An aspartate on a loop of the target, a DUF3225 domain-containing protein from Paracoccaceae, is the meeting point for two heavy-chain loops of the antibody Fv studied here. All structures and changes in binding that follow are computed predictions, not laboratory measurements.

Target sequence: MDGFDADAVAAEIGAAFEAYERALGANDIEALAGFFWDDPRSTRLGPEGGFYGHAQITAFRRARDVSDTARELFETRIVALTPDLGTATTEYRRLASGRRGAQSQVWMRRPEGWRIVSAHVSLQP

Starting antibody: VH: EVKLDETGGGLVQPGRPMKLSCVASGFDFGFLNINWVRQSPEKGLEWVAQIGTEFESSETYYSDSVKGRFTISRDDSKSSVYLQMNNLRAEDMGIYYCTSSYGNGTYWGQGTLVTVSA VL: DVVMTQTPLSLPVSLGDQASISCRSSQSLQVFGGIYLLHWYLQKPGQSPKLLIYKGSNRLSGVPDRFSGSGSGTDFTLKISRVEAEDLGVYFCSQSLRFPYTFGGGTKLEIK

In silico complex, binder last:
Amino acid sequence: MDGFDADAVAAEIGAAFEAYERALGANDIEALAGFFWDDPRSTRLGPEGGFYGHAQITAFRRARDVSDTARELFETRIVALTPDLGTATTEYRRLASGRRGAQSQVWMRRPEGWRIVSAHVSLQP
Amino acid sequence: EVKLDETGGGLVQPGRPMKLSCVASGFDFGFLNINWVRQSPEKGLEWVAQIGTEFESSETYYSDSVKGRFTISRDDSKSSVYLQMNNLRAEDMGIYYCTSSYGNGTYWGQGTLVTVSA
Amino acid sequence: DVVMTQTPLSLPVSLGDQASISCRSSQSLQVFGGIYLLHWYLQKPGQSPKLLIYKGSNRLSGVPDRFSGSGSGTDFTLKISRVEAEDLGVYFCSQSLRFPYTFGGGTKLEIK
Repeated sequence: MDGFDADAVAAEIGAAFEAYERALGANDIEALAGFFWDDPRSTRLGPEGGFYGHAQITAFRRARDVSDTARELFETRIVALTPDLGTATTEYRRLASGRRGAQSQVWMRRPEGWRIVSAHVSLQP
Repeated sequence: EVKLDETGGGLVQPGRPMKLSCVASGFDFGFLNINWVRQSPEKGLEWVAQIGTEFESSETYYSDSVKGRFTISRDDSKSSVYLQMNNLRAEDMGIYYCTSSYGNGTYWGQGTLVTVSA
Repeated sequence: DVVMTQTPLSLPVSLGDQASISCRSSQSLQVFGGIYLLHWYLQKPGQSPKLLIYKGSNRLSGVPDRFSGSGSGTDFTLKISRVEAEDLGVYFCSQSLRFPYTFGGGTKLEIK
């Protein structure tokens, strides 16, 4: 394998993922936007459609109604692919409505810390 | 500035229908869940129904006390949510508010009074 | 359903007093990250409820710092450090963890 400590890198991504999930639960908009790579190539896809670039992702965070976004996570998997790249995937259930979904994130190590460069969220009917 | 404005309340006889409207302004309406909450002296504040965003299939949820009798709906082109209330009962009497969340706030309209009287 | 129990039902005070209102839920309101889906509202006469405190302890922008929320799990408290005339009215707690959303029965803060 690529000669790096995959368990240590996965632990770092896992800590960043948990910090992101705390910010999501708190609806800390500045923190949520700050987890995304500040670049026009960043993406967040979901039921609302696609948001391309950090500015659109931030605007989405400000506009979103979060009254049914509190959720429990299960089947969370953190995979380190290189010293600087990995994935975080999870399934979830919204607490109030009971609706299920899934989330995939690509995390990259940047000089400023770990950042989400691409994310996709789904919500079952 | 976020505003919600309810209309459609009034006097209605038991067993009859009534339709409430809620118009939202100062919001990006397409991103909002809208709730109806009612208030009476006997029962206090009671959540009635929610309708989700079009992006989430406009999913609807109801309290057990109104399920099967009330229908919540939305028209995003008019920034409006409606509550169709069928087979009204005395226990449905009260002030009906529409509510929504924006940022970390929750905003309420001024309410519309529904009186159910024989 | 999650039952919300508020005490006291009526809280007579003099202006400048400290006031404390309790809210208890029939099940834990905690979610991931130590967040509690418990909120406090004030309803003044002739008005709709207005949010004061969200998620246990967070003051909404524009709410004076004499209001504070605390608690965890099933047991929550709203405190007003020095009551002013504009604080009079009925206080409600609410939960947004599960449908149906539910509210406490209210606490009327009034002058002795």

Antibody residues carry H: or L: for the heavy or light chain, and target residues have no prefix. Numbering runs sequentially along each chain.

The aspartate is Asp65, and it starts out hydrogen-bonded to H:Asn33, H:Ser100 and the backbone of H:Phe31. That phenylalanine also rests against Glu48, Phe51, Phe60 and Ala63. H:Glu56 forms a salt bridge with Arg94, while CDR-H3 reaches Asn27. The light chain covers the helix around Arg22 and the loop from Leu95 to Ser97. This design is the current lead until a variant improves on it, and every trial builds on the current lead.

Trial 1 makes H:Phe31Val/H:Asn33His/L:Tyr101Lys. Next to the current lead, this variant is predicted to bind far worse. No reliable pose emerges, so only the old contacts can guide us. Valine probably covers less of the Phe51 and Phe60 patch, histidine alters a partner of Asp65 and Ser67, and lysine puts a charge where tyrosine bonded to the Ser67 backbone.

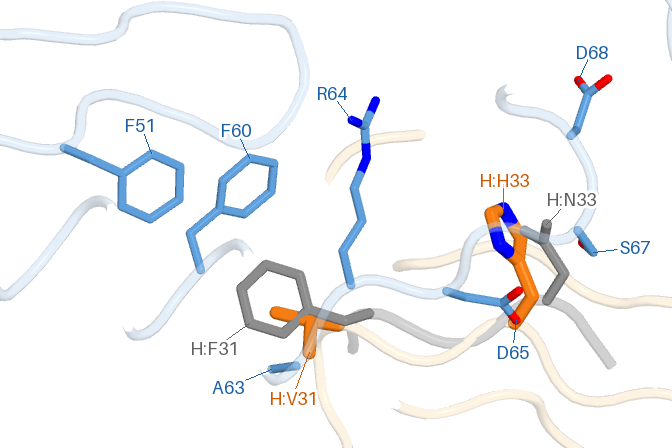
H:Phe31Val and H:Asn33His are shown near Phe51, Phe60 and Asp65, with old side chains gray, new ones orange and target residues blue. Throughout, dashed lines are the polar contacts of just the one model drawn; the text follows the consensus of the predictions, so the two can differ.

In trial 2, with H:Glu59Arg/H:Ser101Ala/L:Phe32Pro/L:Tyr101Trp in place, predicted engagement of the target is far poorer, and the new contacts are uncertain. Both heavy-chain positions had only grazed the target. Proline removes a ring that lay on Glu21 and Arg22 and may distort CDR-L1, while tryptophan may crowd Ser67.

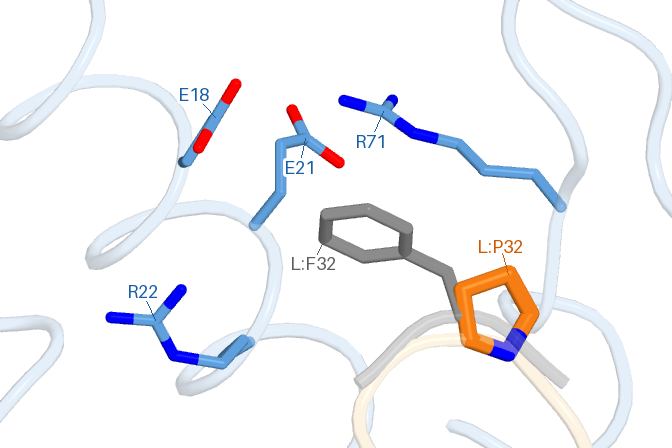
L:Phe32Pro is shown beside the target's Glu18, Glu21 and Arg22.

Trial 3 examines H:Asn33Lys/H:Ser57Tyr/L:Ile35Glu/L:Leu37Met, and the computed result is a large loss of binding. The complex cannot be modelled with confidence. Lysine complements Asp65 in charge but may be too long to reproduce asparagine's hydrogen bonds. Glutamate also seems a poor substitute for isoleucine against the nonpolar Gly25 and Ala26.

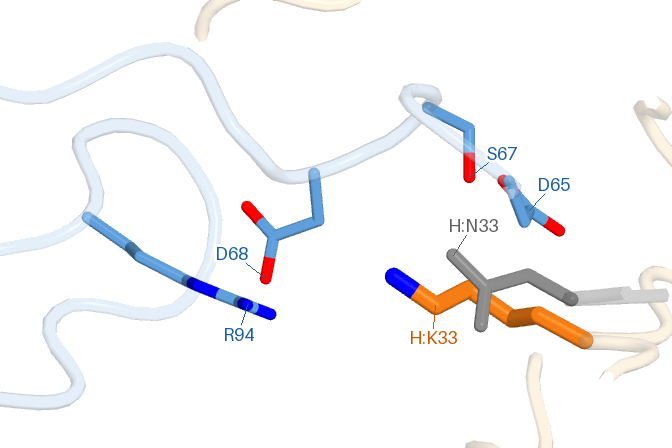
H:Asn33Lys is shown with the target's Asp65, Ser67 and Asp68.

For trial 4, modelling suggests that H:Asn33His/L:Phe99Ile hinders recognition of the target. Histidine still bonds to Asp65 and Ser67, and isoleucine keeps the packing on Ala96 and Ser97 while adding a backbone hydrogen bond to Ala96. The cost may lie next door, where H:Phe31 loses Phe60 and its backbone bond to Asp65.

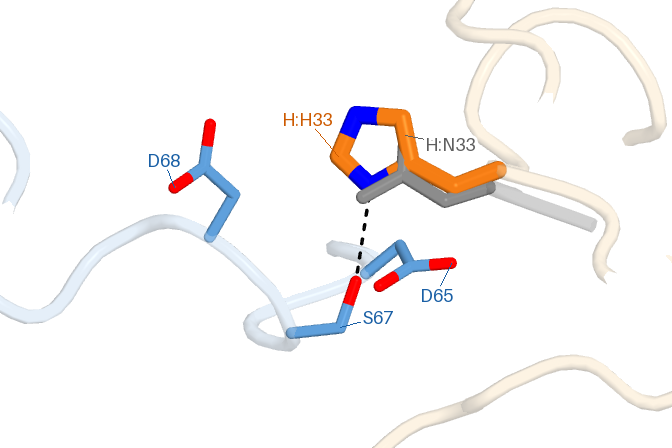
H:Asn33His appears beside the target's Asp65, Ser67 and Asp68.

Trial 5 is H:Ser101Thr/L:Tyr101Phe, and the predicted outcome is a gain of affinity. Threonine adds a methyl group and now brushes Val66 as well as Asp65 and Ser67. Phenylalanine gives up tyrosine's hydrogen bond to the Ser67 backbone and sits lightly by Ser67 and Ala96. A less polar surface may suit this spot, though such faint contacts explain little. This variant becomes the current lead.

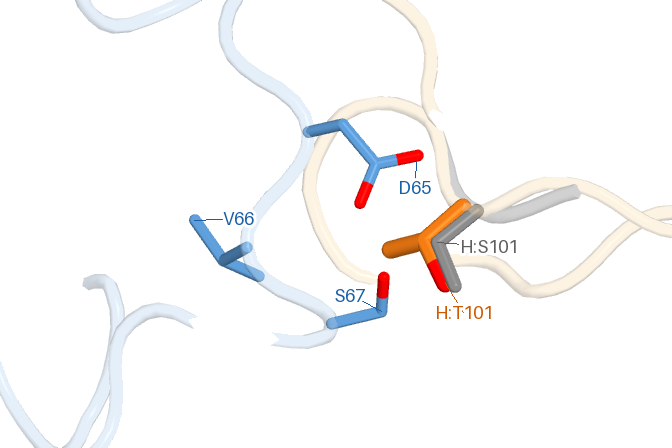
H:Ser101Thr is drawn with the target's Asp65, Val66 and Ser67.

With H:Asn33His/H:Ser57Gly/L:Val31Ile in trial 6, the modelled hold on the target tightens, and all three mutations are carried forward. Histidine stays on Asp65 but lacks asparagine's side-chain hydrogen bonds, and glycine drops a faint contact with Arg99. Where valine met Leu95, the larger isoleucine reaches Gly25 and Ala70, a plausible source of the gain. Since H:His33 also occurs in losing variants, we cannot credit it alone.

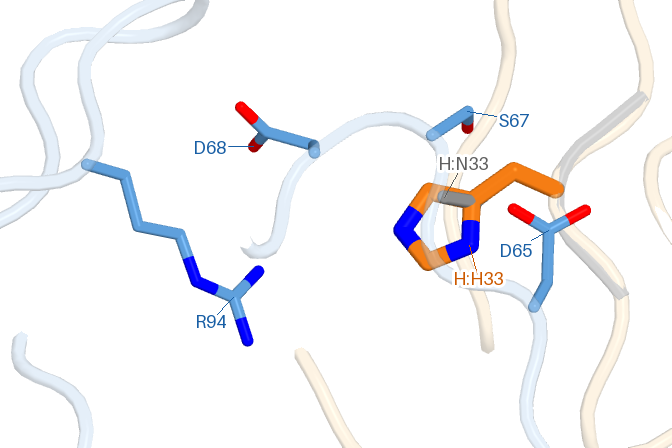
H:Asn33His is shown among the target's Asp65, Ser67, Asp68 and Arg94.

Trial 7 makes H:Phe31Gly/H:Phe55Tyr/L:Leu97Met/L:Arg98Phe, which is predicted to bind worse than the current lead. Glycine forfeits the ring's packing on Glu48, Phe51, Phe60 and Ala63, along with the backbone bond to Asp65, and this is the likeliest cause. Tyrosine keeps Glu48 but leaves Pro47. Contacts at the two light-chain positions are unchanged.

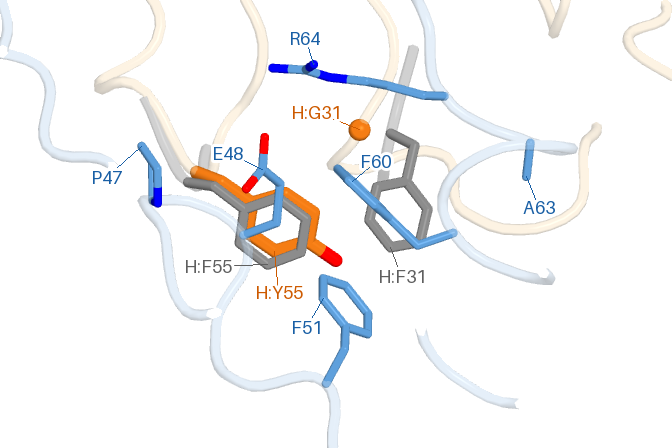
H:Phe31Gly and H:Phe55Tyr appear with the target's Pro47, Glu48, Phe51 and Phe60.

In trial 8, with H:Leu32Tyr/H:Asn104Ile in place, the target is expected to be engaged far less well. Tyrosine gains packing on Ala63 and Asp65 and bonds to the Ala63 backbone. Isoleucine, however, cannot make asparagine's side-chain hydrogen bonds to Asn27, and the bonds from H:Gly103 to Asn27 and H:Ser100 to Asp65 vanish too. Damage to this polar network apparently outweighs the new packing.

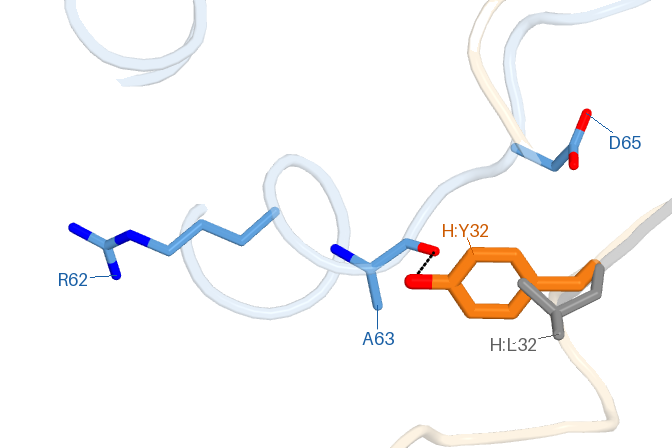
H:Leu32Tyr is shown near the target's Arg62, Ala63 and Asp65.

Trial 9 examines L:Phe32His/L:Leu97Arg/L:Phe99Ile, and computed binding is about level with the current lead, which stays. Histidine trades packing on Glu18 and Arg22 for a hydrogen bond to Glu18, remaining against Glu21. Arginine preserves leucine's contact with Leu95 and backbone bond to Ala96, and isoleucine still covers Ala96 and Ser97.

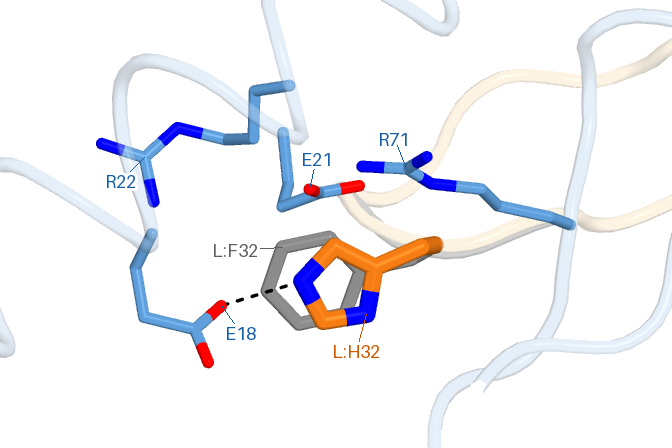
L:Phe32His is drawn beside the target's Glu18, Glu21 and Arg22.

For trial 10, modelling suggests that H:Phe31Gln/H:Asn104Gln/L:Gly33Gln/L:Leu97Met greatly hinders recognition. Polar H:Gln31 only skims the patch that phenylalanine covered. H:Gln104, one carbon longer than asparagine, bonds to the Asn27 backbone and meets Ile29 but loses the bond to the Asn27 side chain. Methionine preserves leucine's contacts, and a new backbone bond from L:Gln33 to Arg22 seems insufficient compensation.

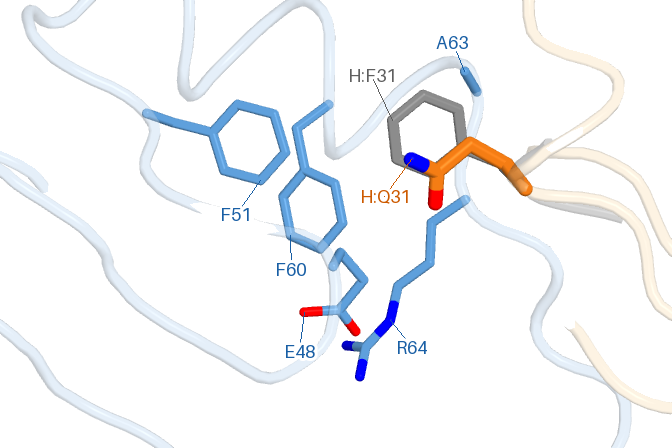
H:Phe31Gln is shown with the target's Glu48, Phe51, Phe60 and Ala63.

Trial 11 is H:Phe31Leu/L:Leu37Phe, and the prediction is a loss of affinity. Leucine retains most of the old ring's contacts but misses Phe51. The new light-chain phenylalanine settles on Ala70, while L:Ile31 loses both Ala70 and Gly25. The two side chains may compete for space, so either mutation could be responsible.

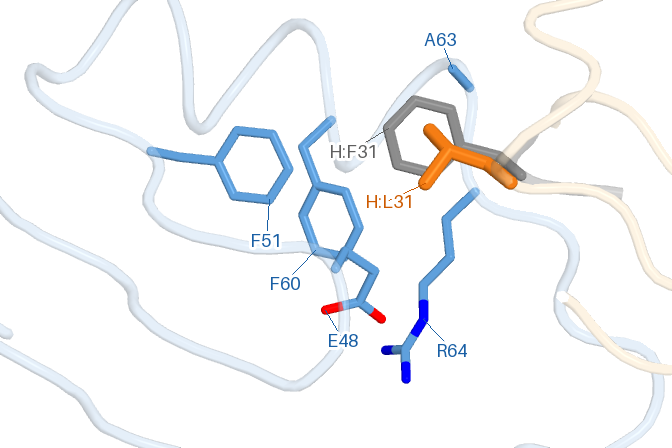
H:Phe31Leu appears near the target's Phe51, Phe60 and Ala63.

With H:Phe31Arg/L:Phe32Tyr/L:Leu37Asn in trial 12, the modelled hold loosens. Arginine keeps only the Phe51 contact and forms no salt bridge with nearby Glu48. Tyrosine shifts from Glu18 toward Gly25 and bonds to Glu21, while asparagine, like leucine, merely grazes Ala70. Lost heavy-chain packing is the simplest explanation.

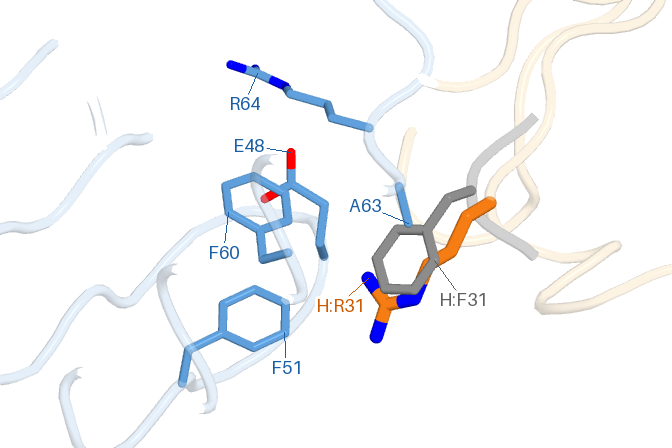
H:Phe31Arg is drawn with the target's Glu48, Phe51 and Phe60.

Trial 13 makes H:Gly52Ser/H:Phe55Gly/L:Phe32His/L:Leu97Arg, which is predicted to bind better and becomes the current lead. Serine brushes Arg99, and with the H:Phe55 ring gone, H:Glu56 takes over the packing on Pro47. H:Thr101 gains hydrogen bonds to Asp65 and the Val66 backbone, although H:His33 loses its backbone bond to Asp65. As in trial 9, L:His32 bonds to Glu18 and L:Arg97 holds Leu95 and Ala96. That trial only drew level, so the difference presumably comes from the CDR-H2 mutations or from keeping L:Phe99.

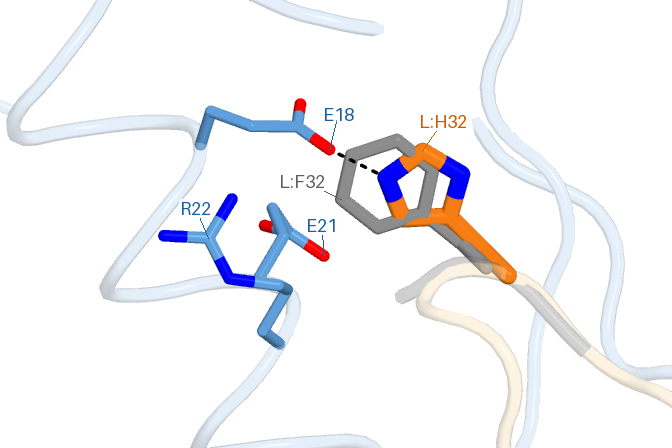
L:Phe32His is shown with the target's Glu18, Glu21 and Arg22.

In trial 14, with H:Leu32Phe/H:Ser52Tyr/H:Gly55Val/L:Arg98Leu in place, predicted engagement is far weaker, and no dependable pose is found. The replaced residues all made only glancing contact. Each heavy-chain mutation adds bulk, which may crowd the loops facing Asp65, Arg99 and Pro47. Light contact need not mean spare room.

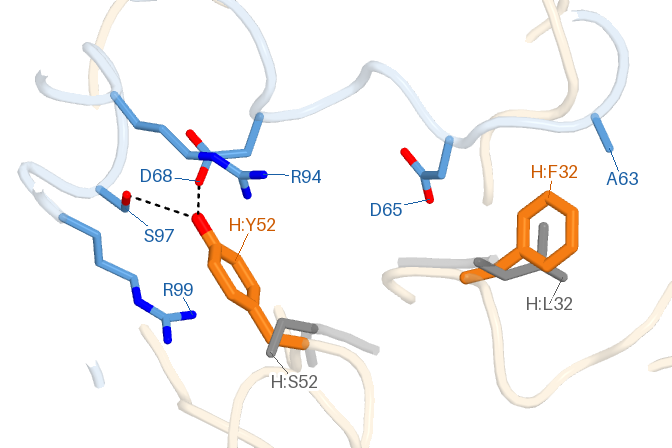
H:Ser52Tyr and H:Leu32Phe appear with the target's Ala63, Asp65, Arg94 and Arg99.

Trial 15 examines H:Phe31Glu/H:Gly55Ala/H:Ser100Ile/L:Arg97Phe, and the computed result is a large loss of binding. Glutamate abandons the aromatic patch and brings negative charge near Glu48 and Asp65, where repulsion is likely. Isoleucine removes the hydroxyl that bonded to Asp65. Phenylalanine keeps Leu95 but loses the backbone bond to Ala96, and alanine only skims Pro47 and Glu48.

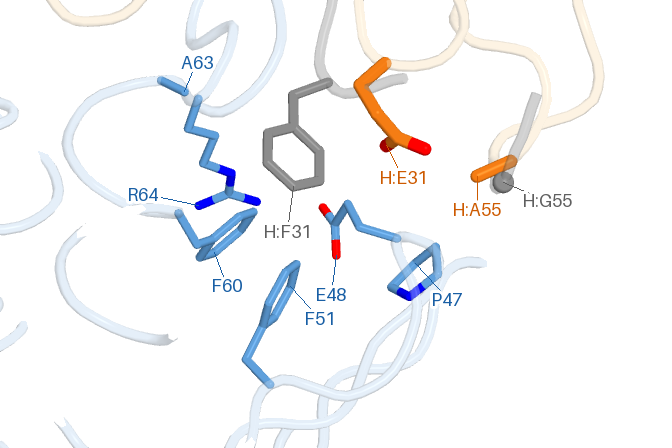
H:Phe31Glu and H:Gly55Ala are shown near the target's Pro47, Glu48, Phe51 and Phe60.

For trial 16, modelling suggests that H:Glu56Asp/H:Glu59Ala/H:Thr101Ser/H:Tyr102Met hinders recognition. The shorter aspartate keeps the Arg94 salt bridge and avoids the like charge of Glu48, but no longer reaches Pro47. Alanine largely releases Arg99, serine lacks threonine's side-chain bonds to Asp65 and Val66, and methionine still meets Ala63. Several small losses probably add up.

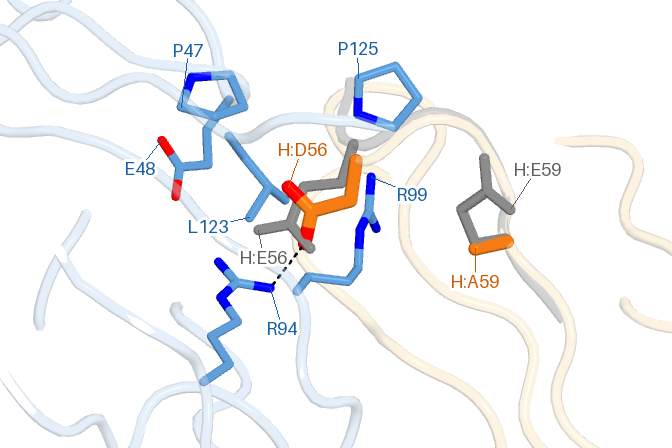
H:Glu56Asp and H:Glu59Ala are drawn with the target's Pro47, Glu48, Arg94 and Arg99.

The best design overall is that of trial 13, which has a confidently modelled interface and is predicted to bind far better than the starting antibody. It carries H:Asn33His/H:Gly52Ser/H:Phe55Gly/H:Ser57Gly/H:Ser101Thr and L:Val31Ile/L:Phe32His/L:Leu97Arg/L:Tyr101Phe.

Final antibody: VH: EVKLDETGGGLVQPGRPMKLSCVASGFDFGFLHINWVRQSPEKGLEWVAQISTEGEGSETYYSDSVKGRFTISRDDSKSSVYLQMNNLRAEDMGIYYCTSTYGNGTYWGQGTLVTVSA VL: DVVMTQTPLSLPVSLGDQASISCRSSQSLQIHGGIYLLHWYLQKPGQSPKLLIYKGSNRLSGVPDRFSGSGSGTDFTLKISRVEAEDLGVYFCSQSRRFPFTFGGGTKLEIK

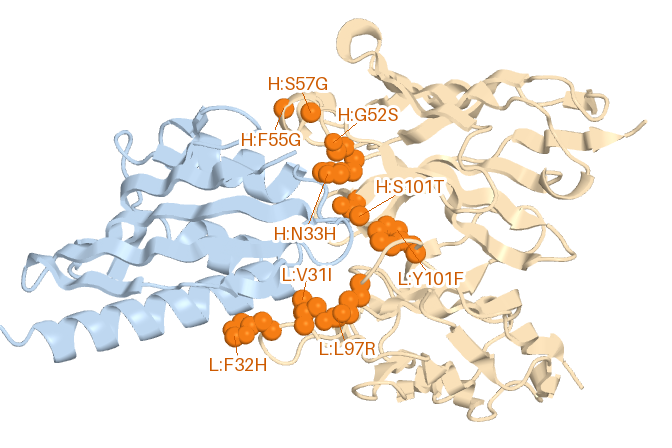
The whole final complex is shown with the target pale blue, the antibody pale orange and side chains that differ from the start as orange spheres.

Because the mutations always come in groups, preferences at single positions remain inferences. In the heavy chain, the predictions favor H:Phe31 against Phe51, Phe60 and Ala63: every variant that replaces it fares worse, whether with a smaller, polar or charged residue. They favor small hydroxyl side chains, H:Ser100 and H:Thr101, beside Asp65, and the short amide of H:Asn104 at Asn27. In CDR-H2, they favor H:Glu56 reaching both Arg94 and Pro47, with small residues at positions 52, 55 and 57.

In the light chain, the predictions favor nonpolar L:Ile31 and L:Ile35 around Gly25, and L:Phe101 against Ser67 and Ala96. L:His32 is a workable partner for Glu18, and either leucine or arginine serves at position 97, where the backbone bonds to Ala96. They disfavor combinations that add bulk to CDR-H2, put proline or an acid into CDR-L1, or replace the polar partners of Asp65 and Asn27 with hydrophobic side chains.